Designing a minibinder against a Rothia DUF6891 domain-containing protein

The target is a DUF6891 domain-containing protein from Rothia.

Target sequence: MTTSFTDKKAVTTVSPEARDAWFKWQLTPPVPTSWELPEEAREDFEDAIMLLLLTGEDASEYADYLNDCLEEFLGESQVKGDFYHDIEQYAQKVVRERRALAERLGVTGDSGNLAAAFADLEAHGVLARGKFSCCGTCASAEIWDEREGSDRWKGYIYYHQQDAENLAESGSTYIGFGSFEAYPSDEEAWKKLSDEQRAAVTRKHEELSLALMLDTVIPTLERYGIKVTWNGSYDTRPRLDNVEVYEIP

Starting binder sequence: MTKKEILEELIDDLQEILDEVIETSEENDGELSEEQLEEFNDELKKVAKKHGYPKLEVDYSESTNPAEAFVRDMKELIKYLKRKLEKEEQ

Predicted structure:
């Protein structure tokens, strides 16, 4: 048999029961009642904790973020110093329990369909990065730096940290993409080009970027059960749905 | 131009756009009109083209306020480039 494209790949190794246990996890330990959060603020605070857990943030990141959330929910005067240490201690406990859950379920960062698709893409010369940089503009600049000065990459895709939050909440994200092949690798070479030459490079870059998406990226993502919605424009980011990621704090 | 000088020029160009966005949005209660947003996105595209980036673009897909998204993204990009500049100086 020579038709690897007709072989079904496992979309994920995680059972439906494990997936539900992971995404519908009840915070353990629960947020202490001794903090006396109003019911509305408590629900928002619990959602904030779940977002940090789902995006795989280390316990050291929690205290600043969660203290700011408490200040927003309760007012600055009510959240001074006394809660910061308590939040640090809680963060250590809840992250420990989340890691224990991962062990019980056999879930790792490689378990989801996006991690598998990214590995497949890199095997075909497409640089693939998740939670890459803080935001879209920064990510688009930084991805050029990730070329590593080697010819192994013909192009790239990524989603940035802000995308990771939507992904955690909905199983959906947008991705950035582009070809590395049309642009000169040397900034001096770029600056020496005439305006007409730069325009030609730009047109070729857009053509190659669209080809990368249509010929390689989208077919690969779809083989792993990811739904891709895109209008085919270089200037718009494709949307992915049915994405299943497992971030371990 | 040295790599350091190229990077400094990029940072300066981006800072100029950021300053204009902040000033314009402050005059308009923290918002930008669609025309203003298009103009700033075009300015960002011009800077990207000047410096050999295929695109530098703000992601508005999750924002209820495009002006805030633009300012946040630009601040983070400039911060990243300044750290990169510091490494070039060593």
């Amino acid at each position: 048999m020579t038709t690897s494209f007709t072989d079904k790949k496992a979309v994920t190794t995680v059972s439906p029961e494990a997936r539900d246990a992971w995404f519908k996890w009840q915070l353990t330990p629960p947020v202490p009642t001794s903090w006396e959060l109003p019911e509305e603020a408590r629900e928002d605070f619990e959602d904030a904790i779940m977002l940090l857990l789902l995006t795989g943030e280390d316990a050291s990141e929690y205290a600043d973020y969660l203290n700011d959330c408490l200040e927003e929910f309760l007012g600055e005067s009510q959240v001074k110093g006394d809660f910061y240490h308590d939040i640090e201690q809680y963060a250590q406990k809840v992250v420990r329990e989340r890691r224990a859950l991962a062990e019980r379920l056999g879930v790792t960062g490689d378990s989801g369909n996006l991690a598998a698709a990214f590995a497949d893409l890199e095997a075909h010369g497409v640089l693939a990065r998740g939670k890459f940089s803080c935001c879209g503009t920064c990510a688009s600049a930084e991805i050029w730096d990730e070329r590593e000065g080697s010819d192994r990459w013909k192009g790239y895709i990524y989603y940035h940290q802000q995308d990771a939050e939507n992904l955690a909440e909905s199983g959906s994200t947008y991705i950035g993409f582009g070809s590395f092949e049309a642009y000169p690798s040397d900034e001096e070479a770029w600056k020496k080009l005439s305006d007409e030459q730069r325009a030609a490079v730009t047109r070729k870059h857009e053509e190659l970027s669209l080809a990368l998406m249509l010929d390689t990226v989208i077919p690969t993502l779809e083989r792993y059960g990811i739904k891709v919605t895109w209008n085919g424009s270089y200037d718009t980011r494709p949307r992915l749905d049915n994405v299943e990621v497992y971030e371990i704090p | 131009m040295t790599k350091k000088e190229i990077l400094e020029e990029l940072i300066d160009d981006l800072q100029e756009i950021l300053d204009e966005v902040i000033e314009t949005s402050e005059e308009n209660d923290g918002e930008l009109s669609e025309e203003q947003l298009e103009e700033f996105n075009d300015e960002l595209k011009k800077v990207a083209k000047k410096h050999g980036y295929p695109k530098l673009e703000v992601d508005y897909s999750e924002s209820t306020n495009p002006a805030e998204a633009f300012v946040r993204d630009m601040k983070e990009l400039i911060k990243y480039l300044k750290r990169k500049l510091e490494k070039e100086e060593q």

Every structure and outcome described here is a computed prediction, and no affinity has been measured.

Mutant 1. Pro54Met + Tyr80Met is predicted to bind worse than the starting design, which remains the baseline. Binder Pro54, in the loop between helices 2 and 3, rests against target Trp144, Tyr183 and His205. Methionine keeps these partners, reaches target Val201 and adds a backbone hydrogen bond to target Tyr234. On helix 3, Met80 still lies against target Glu142 and also meets Cys138, but it lacks the hydroxyl that lets Tyr80 hydrogen-bond to target Asp145. That loss may contribute, as may the loss of backbone bonds from binder Glu57 and Val58 to target Thr137.

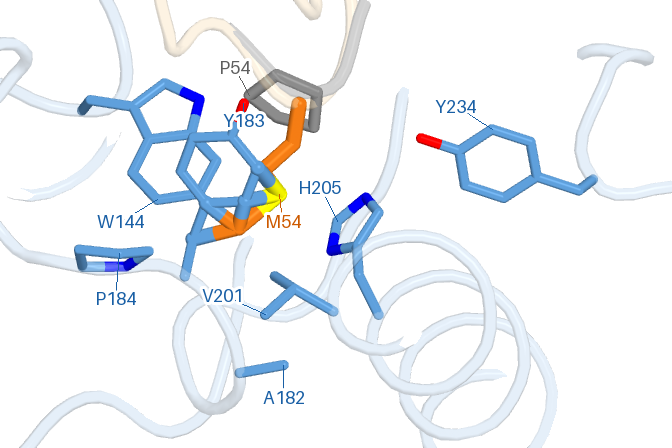
Pro54Met is shown with the old side chain in gray, the new one in orange and target residues, including Trp144, Tyr183, Val201 and His205, in blue. Only one of the repeated predictions is pictured each time, with dashes for its possible hydrogen bonds; some don't hold up in repeat predictions, and the text doesn't count them.

Mutant 2. His51Val + Val58Leu is predicted to bind far more weakly, and both swaps are dropped. In the baseline, His51 on helix 2 only grazes target Trp190 and Lys191, while loop residue Val58 hydrogen-bonds to target Thr137 through its backbone. The mutant cannot be placed reliably on the target, so there are no new contacts to compare. The old ones do not explain so large a decline.

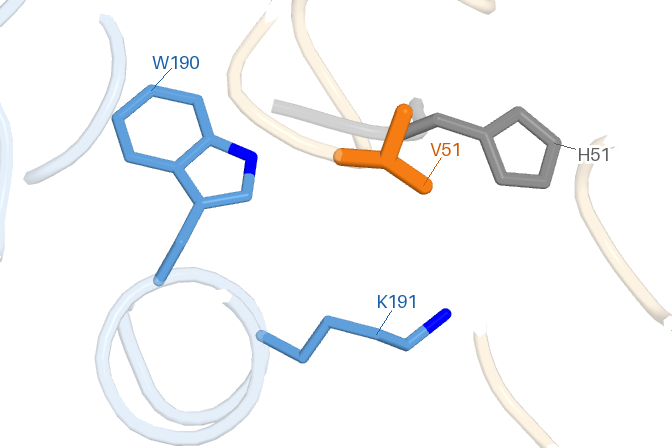
His51Val is shown beside target Trp190 and Lys191.

Mutant 3. Gly52Lys + Tyr53Trp underperforms the baseline by a wide margin in silico. Before the swaps, loop residue Gly52 sits at the fringe of target Tyr183 and Trp190, and Tyr53 lies against target Ala141 and Trp144. Afterward, no dependable binding arrangement emerges. Lysine brings a charge near aromatic target residues, and tryptophan may be too bulky for the space tyrosine occupies, but either explanation is conjecture.

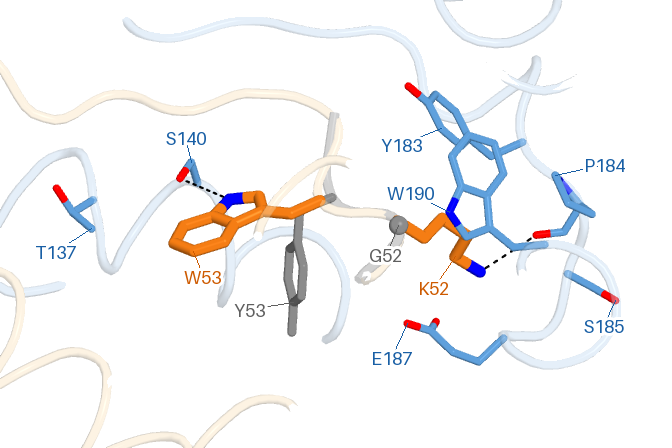
Gly52Lys + Tyr53Trp is shown with target residues including Ser140, Tyr183, Glu187 and Trp190.

Mutant 4. With Lys55Leu + Tyr80His, the design is predicted to bind more weakly, so the baseline stands. Loop residue Lys55 hydrogen-bonds to the backbone of target Tyr234. A leucine side chain cannot do this, and it settles among target Trp144, Tyr156, Phe180 and Tyr183 as the binder shifts position. His80 bonds to target Glu142, where Tyr80 bonds to Asp145. Binder Tyr53 also loses target Trp144, and binder Pro54 loses target His205. The new nonpolar contacts apparently do not repay what is disturbed.

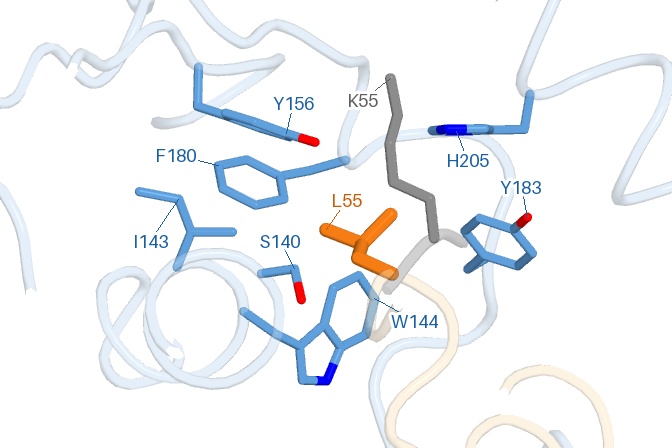
Lys55Leu is shown among target residues including Trp144, Tyr156, Phe180 and Tyr183.

Mutant 5. The loop pair Val58Leu + Asp59Ser is predicted to be harmful and is not kept. Binder Asp59 forms a salt bridge with target Arg237 and a hydrogen bond with His160, although it also sits near the like charge of target Asp163. The small, neutral serine gives up these interactions and only brushes target Gly136 and Thr137. Leu58 touches that same threonine but lacks the backbone bond that Val58 makes, and binder Glu57 loses its backbone-to-backbone bond there. A less firmly anchored loop is a plausible cause.

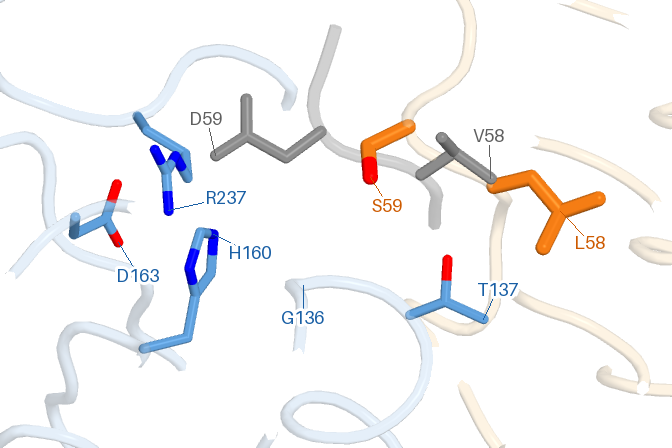
Val58Leu + Asp59Ser is shown with target Gly136, Thr137, His160, Asp163 and Arg237.

Mutant 6. Asp59Trp + Asp73Leu is predicted to be severely damaging, leaving the baseline unchanged. Both swaps replace a carboxylate with a larger hydrophobic group. This removes the charge that pairs binder position 59 with target Arg237, along with the helix 3 side chain that hydrogen-bonds to target Thr137. With no trustworthy model of the mutant complex, we cannot tell whether lost polar bonds or added bulk matter more.

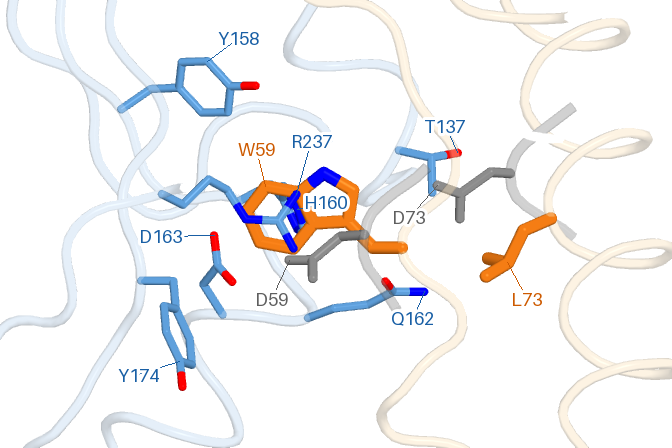
Asp59Trp + Asp73Leu is shown with target residues including Thr137, His160, Asp163 and Arg237.

Mutant 7. Leu77Val + Tyr80Val, both on helix 3, underperforms in silico and is set aside. Val77 keeps the partners of Leu77, target Thr137 and Cys138. Val80 touches target Cys138 and Glu142 but cannot hydrogen-bond to Asp145, and the binder loop loses some backbone bonding to target Thr137. Methionine, histidine and valine at position 80 all forfeit the Asp145 bond, which suggests that it matters, although each comes with a second swap.

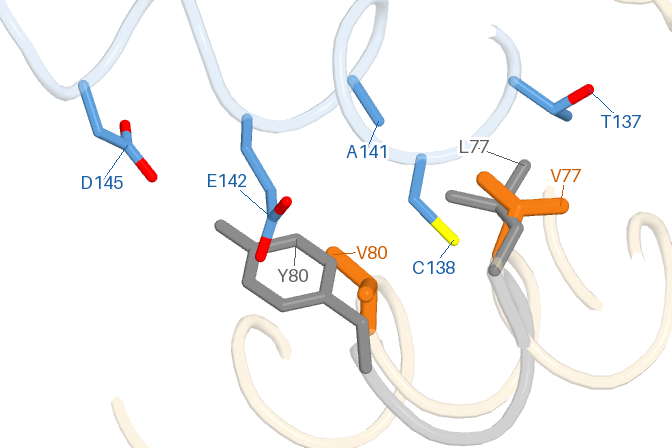
Leu77Val + Tyr80Val is shown with target Thr137, Cys138, Ala141, Glu142 and Asp145.

Mutant 8. Leu32Ile + Glu57Ser is predicted to bind better, and both swaps enter the baseline. Position 32, in another binder loop, has no lasting target contact before or after. Ser57 keeps a backbone hydrogen bond to target Thr137, though not the backbone-to-backbone pairing of Glu57. Around it, binder Lys55 gains a bond to the backbone of target Phe177, and binder Leu56 and Val58 now rest on Thr137. In exchange, Leu56 leaves target Ala141, Val58 loses its backbone bond and binder Asp59 releases target His160. A smaller, uncharged residue at 57 may let the loop seat more favorably, but a contribution from Ile32 cannot be excluded.

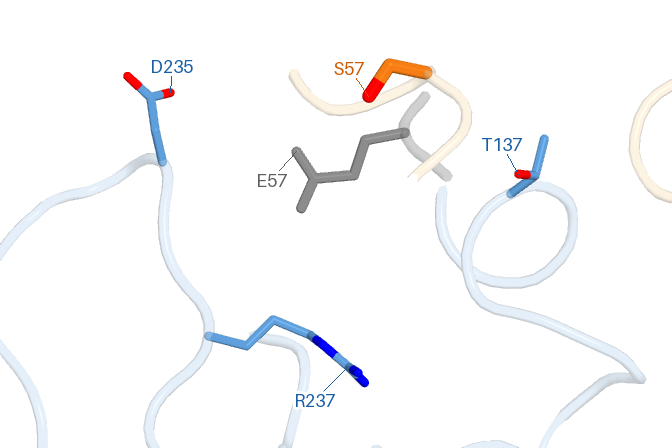
Glu57Ser is shown with target Thr137, Asp235 and Arg237.

Mutant 9. Lys4Glu + His51Tyr is predicted to be harmless but no improvement, so it is not carried forward. Position 4 on helix 1 makes no persistent contact with either charge. In the current baseline, His51 touches and hydrogen-bonds to target Glu187, whereas Tyr51 only skims target Trp190 and Lys191. The histidine's bond therefore appears dispensable.

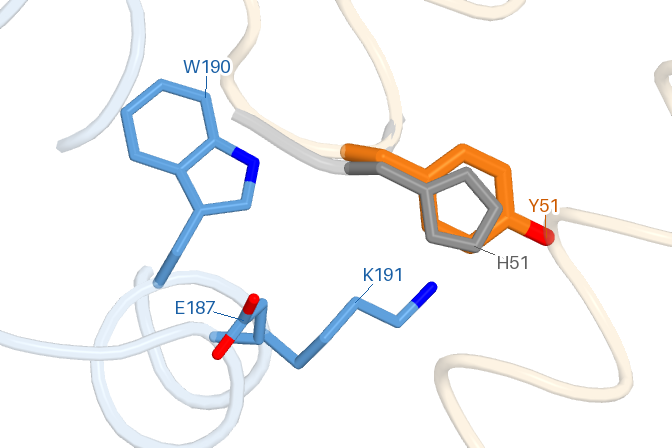
His51Tyr is shown with target Glu187, Trp190 and Lys191.

Mutant 10. Introducing Lys55Arg + Leu56Glu gives a design predicted to bind much worse than the baseline. Lys55 bonds to the backbones of target Phe177 and Tyr234, and Leu56 lies on target Thr137. In the mutant the binder moves and these loop neighbors roughly trade partners: Arg55 bonds to Thr137, and Glu56 to the Phe177 backbone. Binder Tyr53 comes off target Trp144, and binder Val58 off Thr137. A charge at the formerly nonpolar position 56 could drive this rearrangement, though this mutant does not separate the swaps.

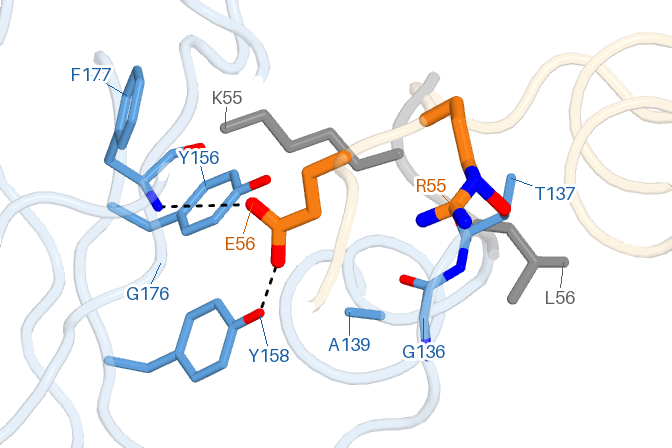
Lys55Arg + Leu56Glu is shown with target residues including Thr137, Tyr156, Tyr158 and Phe177.

Mutant 11. Lys49Glu + Asp59Thr is predicted to be very harmful and is discarded. Lys49 on helix 2 bonds to target Trp190 through its backbone, which glutamate could in principle also do, and Asp59 now has only a glancing contact with target Thr137. The mutant yields no credible bound structure. The charge reversal at 49 is a large chemical change, but the contacts leave this result unexplained.

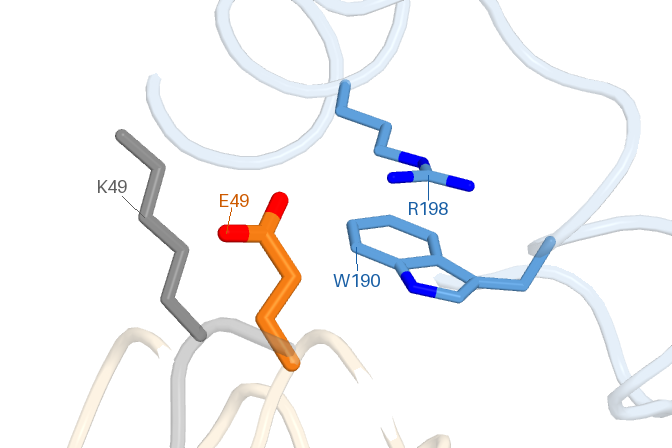
Lys49Glu is shown with target Trp190 and Arg198.

Mutant 12. Gly52Trp + Leu56Val outperforms the baseline in silico, and both swaps are carried forward. Where glycine hardly reaches the target, Trp52 spreads its ring against target Trp144, Arg147, Trp190 and the stretch from Tyr183 to Glu187, and its backbone bonds to Trp144. Val56 stays nonpolar but sits on target Ser140 and Ala141 instead of Thr137. Binder Tyr53 gains a hydrogen bond to target Asp145, while binder His51 loses target Glu187 and binder Glu9 loses a salt bridge to target Lys191. Covering a partly aromatic patch is an appealing explanation, but the reseating of positions 53 and 56 may count as much.

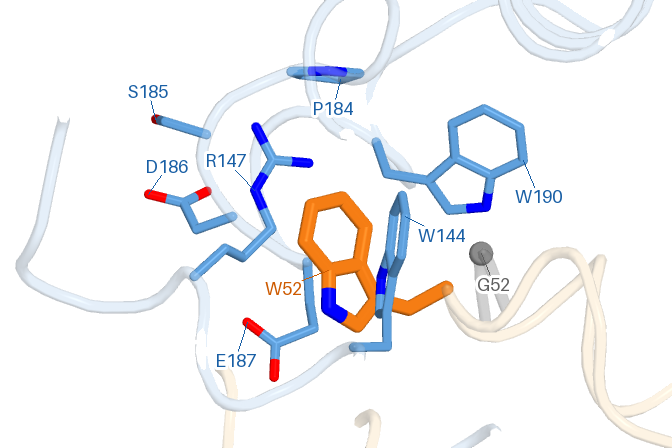
Gly52Trp is shown among target residues including Trp144, Arg147, Pro184, Glu187 and Trp190.

Mutant 13. Lys50Arg + Tyr53Gln is predicted to bind far more weakly, and the baseline holds. On helix 2, Arg50 preserves both the charge of Lys50 and its backbone bond to target Trp190. The loop changes more. Tyr53 lies against target Ala141, Trp144 and Asp145 and hydrogen-bonds to the aspartate, whereas Gln53 retains only Ala141. Neighboring Trp52 also loses its backbone bond to target Trp144. Removing the tyrosine is thus the likelier cause, and the return of the salt bridge from binder Glu9 to target Lys191 does not compensate.

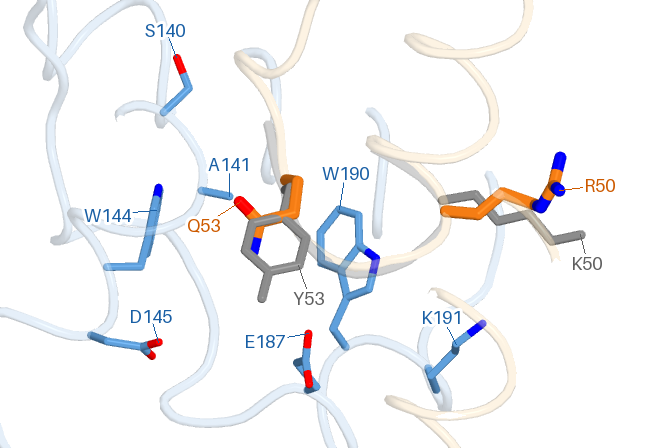
Lys50Arg + Tyr53Gln is shown with target residues including Ala141, Trp144, Asp145 and Trp190.

Mutant 14. Lys55Arg + Asp73Ile is predicted to be tolerated, about level with the baseline, and is not adopted. Arg55 keeps the lysine's bonds to the backbones of target Phe177 and Tyr234 and adds bonds to Ser140 and the Tyr234 side chain. Ile73 still touches target Thr137 but gives up the hydrogen bond to it and the contact with Cys135. The swaps may each be neutral, or they may offset one another. Arginine's fit here points toward Glu56 as the problem in mutant 10, although the baselines differ.

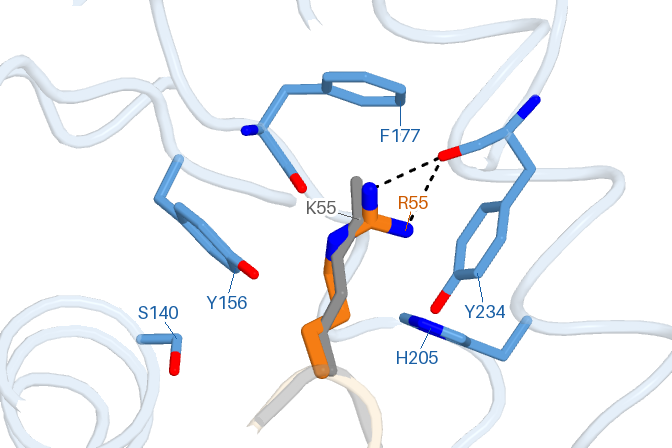
Lys55Arg is shown with target Ser140, Tyr156, Phe177, His205 and Tyr234.

Mutant 15. With Trp52Val + Glu62Ser, predicted binding is essentially unchanged, and the baseline is retained. Val52 covers less surface than tryptophan but keeps the backbone bond to target Trp144 and still meets Tyr183, Glu187 and Trp190. In the same loop, Ser62 gives up only a faint contact with target Tyr174. This refines the reading of mutant 12: the full reach of tryptophan seems unnecessary, and a modest nonpolar side chain may suffice.

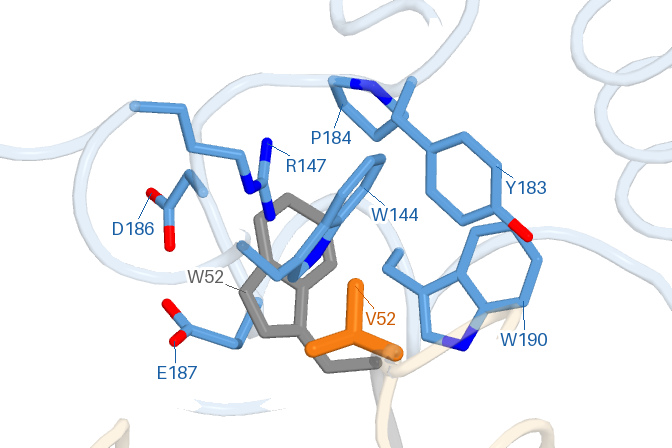
Trp52Val is shown among target residues including Trp144, Tyr183, Glu187 and Trp190.

The best design overall is mutant 12, which carries Leu32Ile + Gly52Trp + Leu56Val + Glu57Ser. It is predicted to bind far better than the starting design, and its interface is modelled with confidence.

Final binder sequence: MTKKEILEELIDDLQEILDEVIETSEENDGEISEEQLEEFNDELKKVAKKHWYPKVSVDYSESTNPAEAFVRDMKELIKYLKRKLEKEEQ

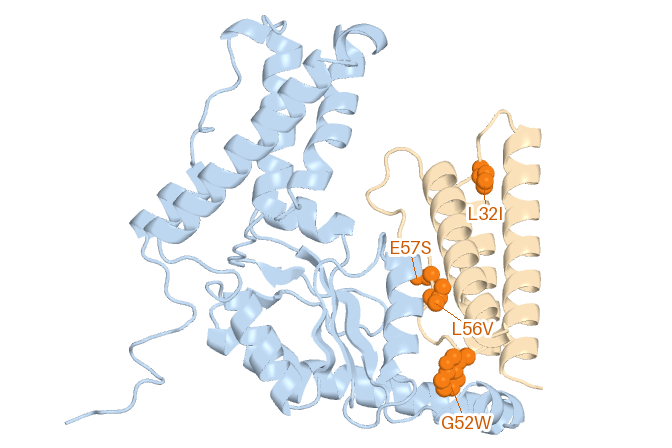
The whole final complex is shown with the target in pale blue, the binder in pale orange and the side chains that differ from the start as orange spheres.

For this target, the predictions favor an interface carried by binder loop positions 52 to 58, with support from helix 3. Because the swaps come in pairs, the preference at any single position is an inference. Position 52 suits a nonpolar residue, tryptophan or valine, against target Tyr183 and Trp190. Position 53 favors tyrosine, whose ring and hydroxyl can serve target Trp144 and Asp145 together, and proline fits at 54. Position 55 suits a long, positively charged donor, lysine or arginine, that reaches the backbones of target Phe177 and Tyr234. The favored loop continues with compact residues: valine at 56 on target Ser140 and Ala141, then serine at 57 and valine at 58 on target Thr137.

On helix 3, the predictions favor keeping Leu77 against target Thr137 and Tyr80 bonded to target Asp145, which also forms a salt bridge with binder Lys84. Position 73 can accept isoleucine, at least alongside Arg55. The changes to avoid are replacing binder Tyr53 or Tyr80, putting an acidic residue at 56 and removing the hydrogen-bond donor at 55. Lys49Glu, His51Val, Val58Leu and replacements of Asp59 also call for caution, since they appear only in mutants predicted to bind worse, even where the contacts give no clear reason.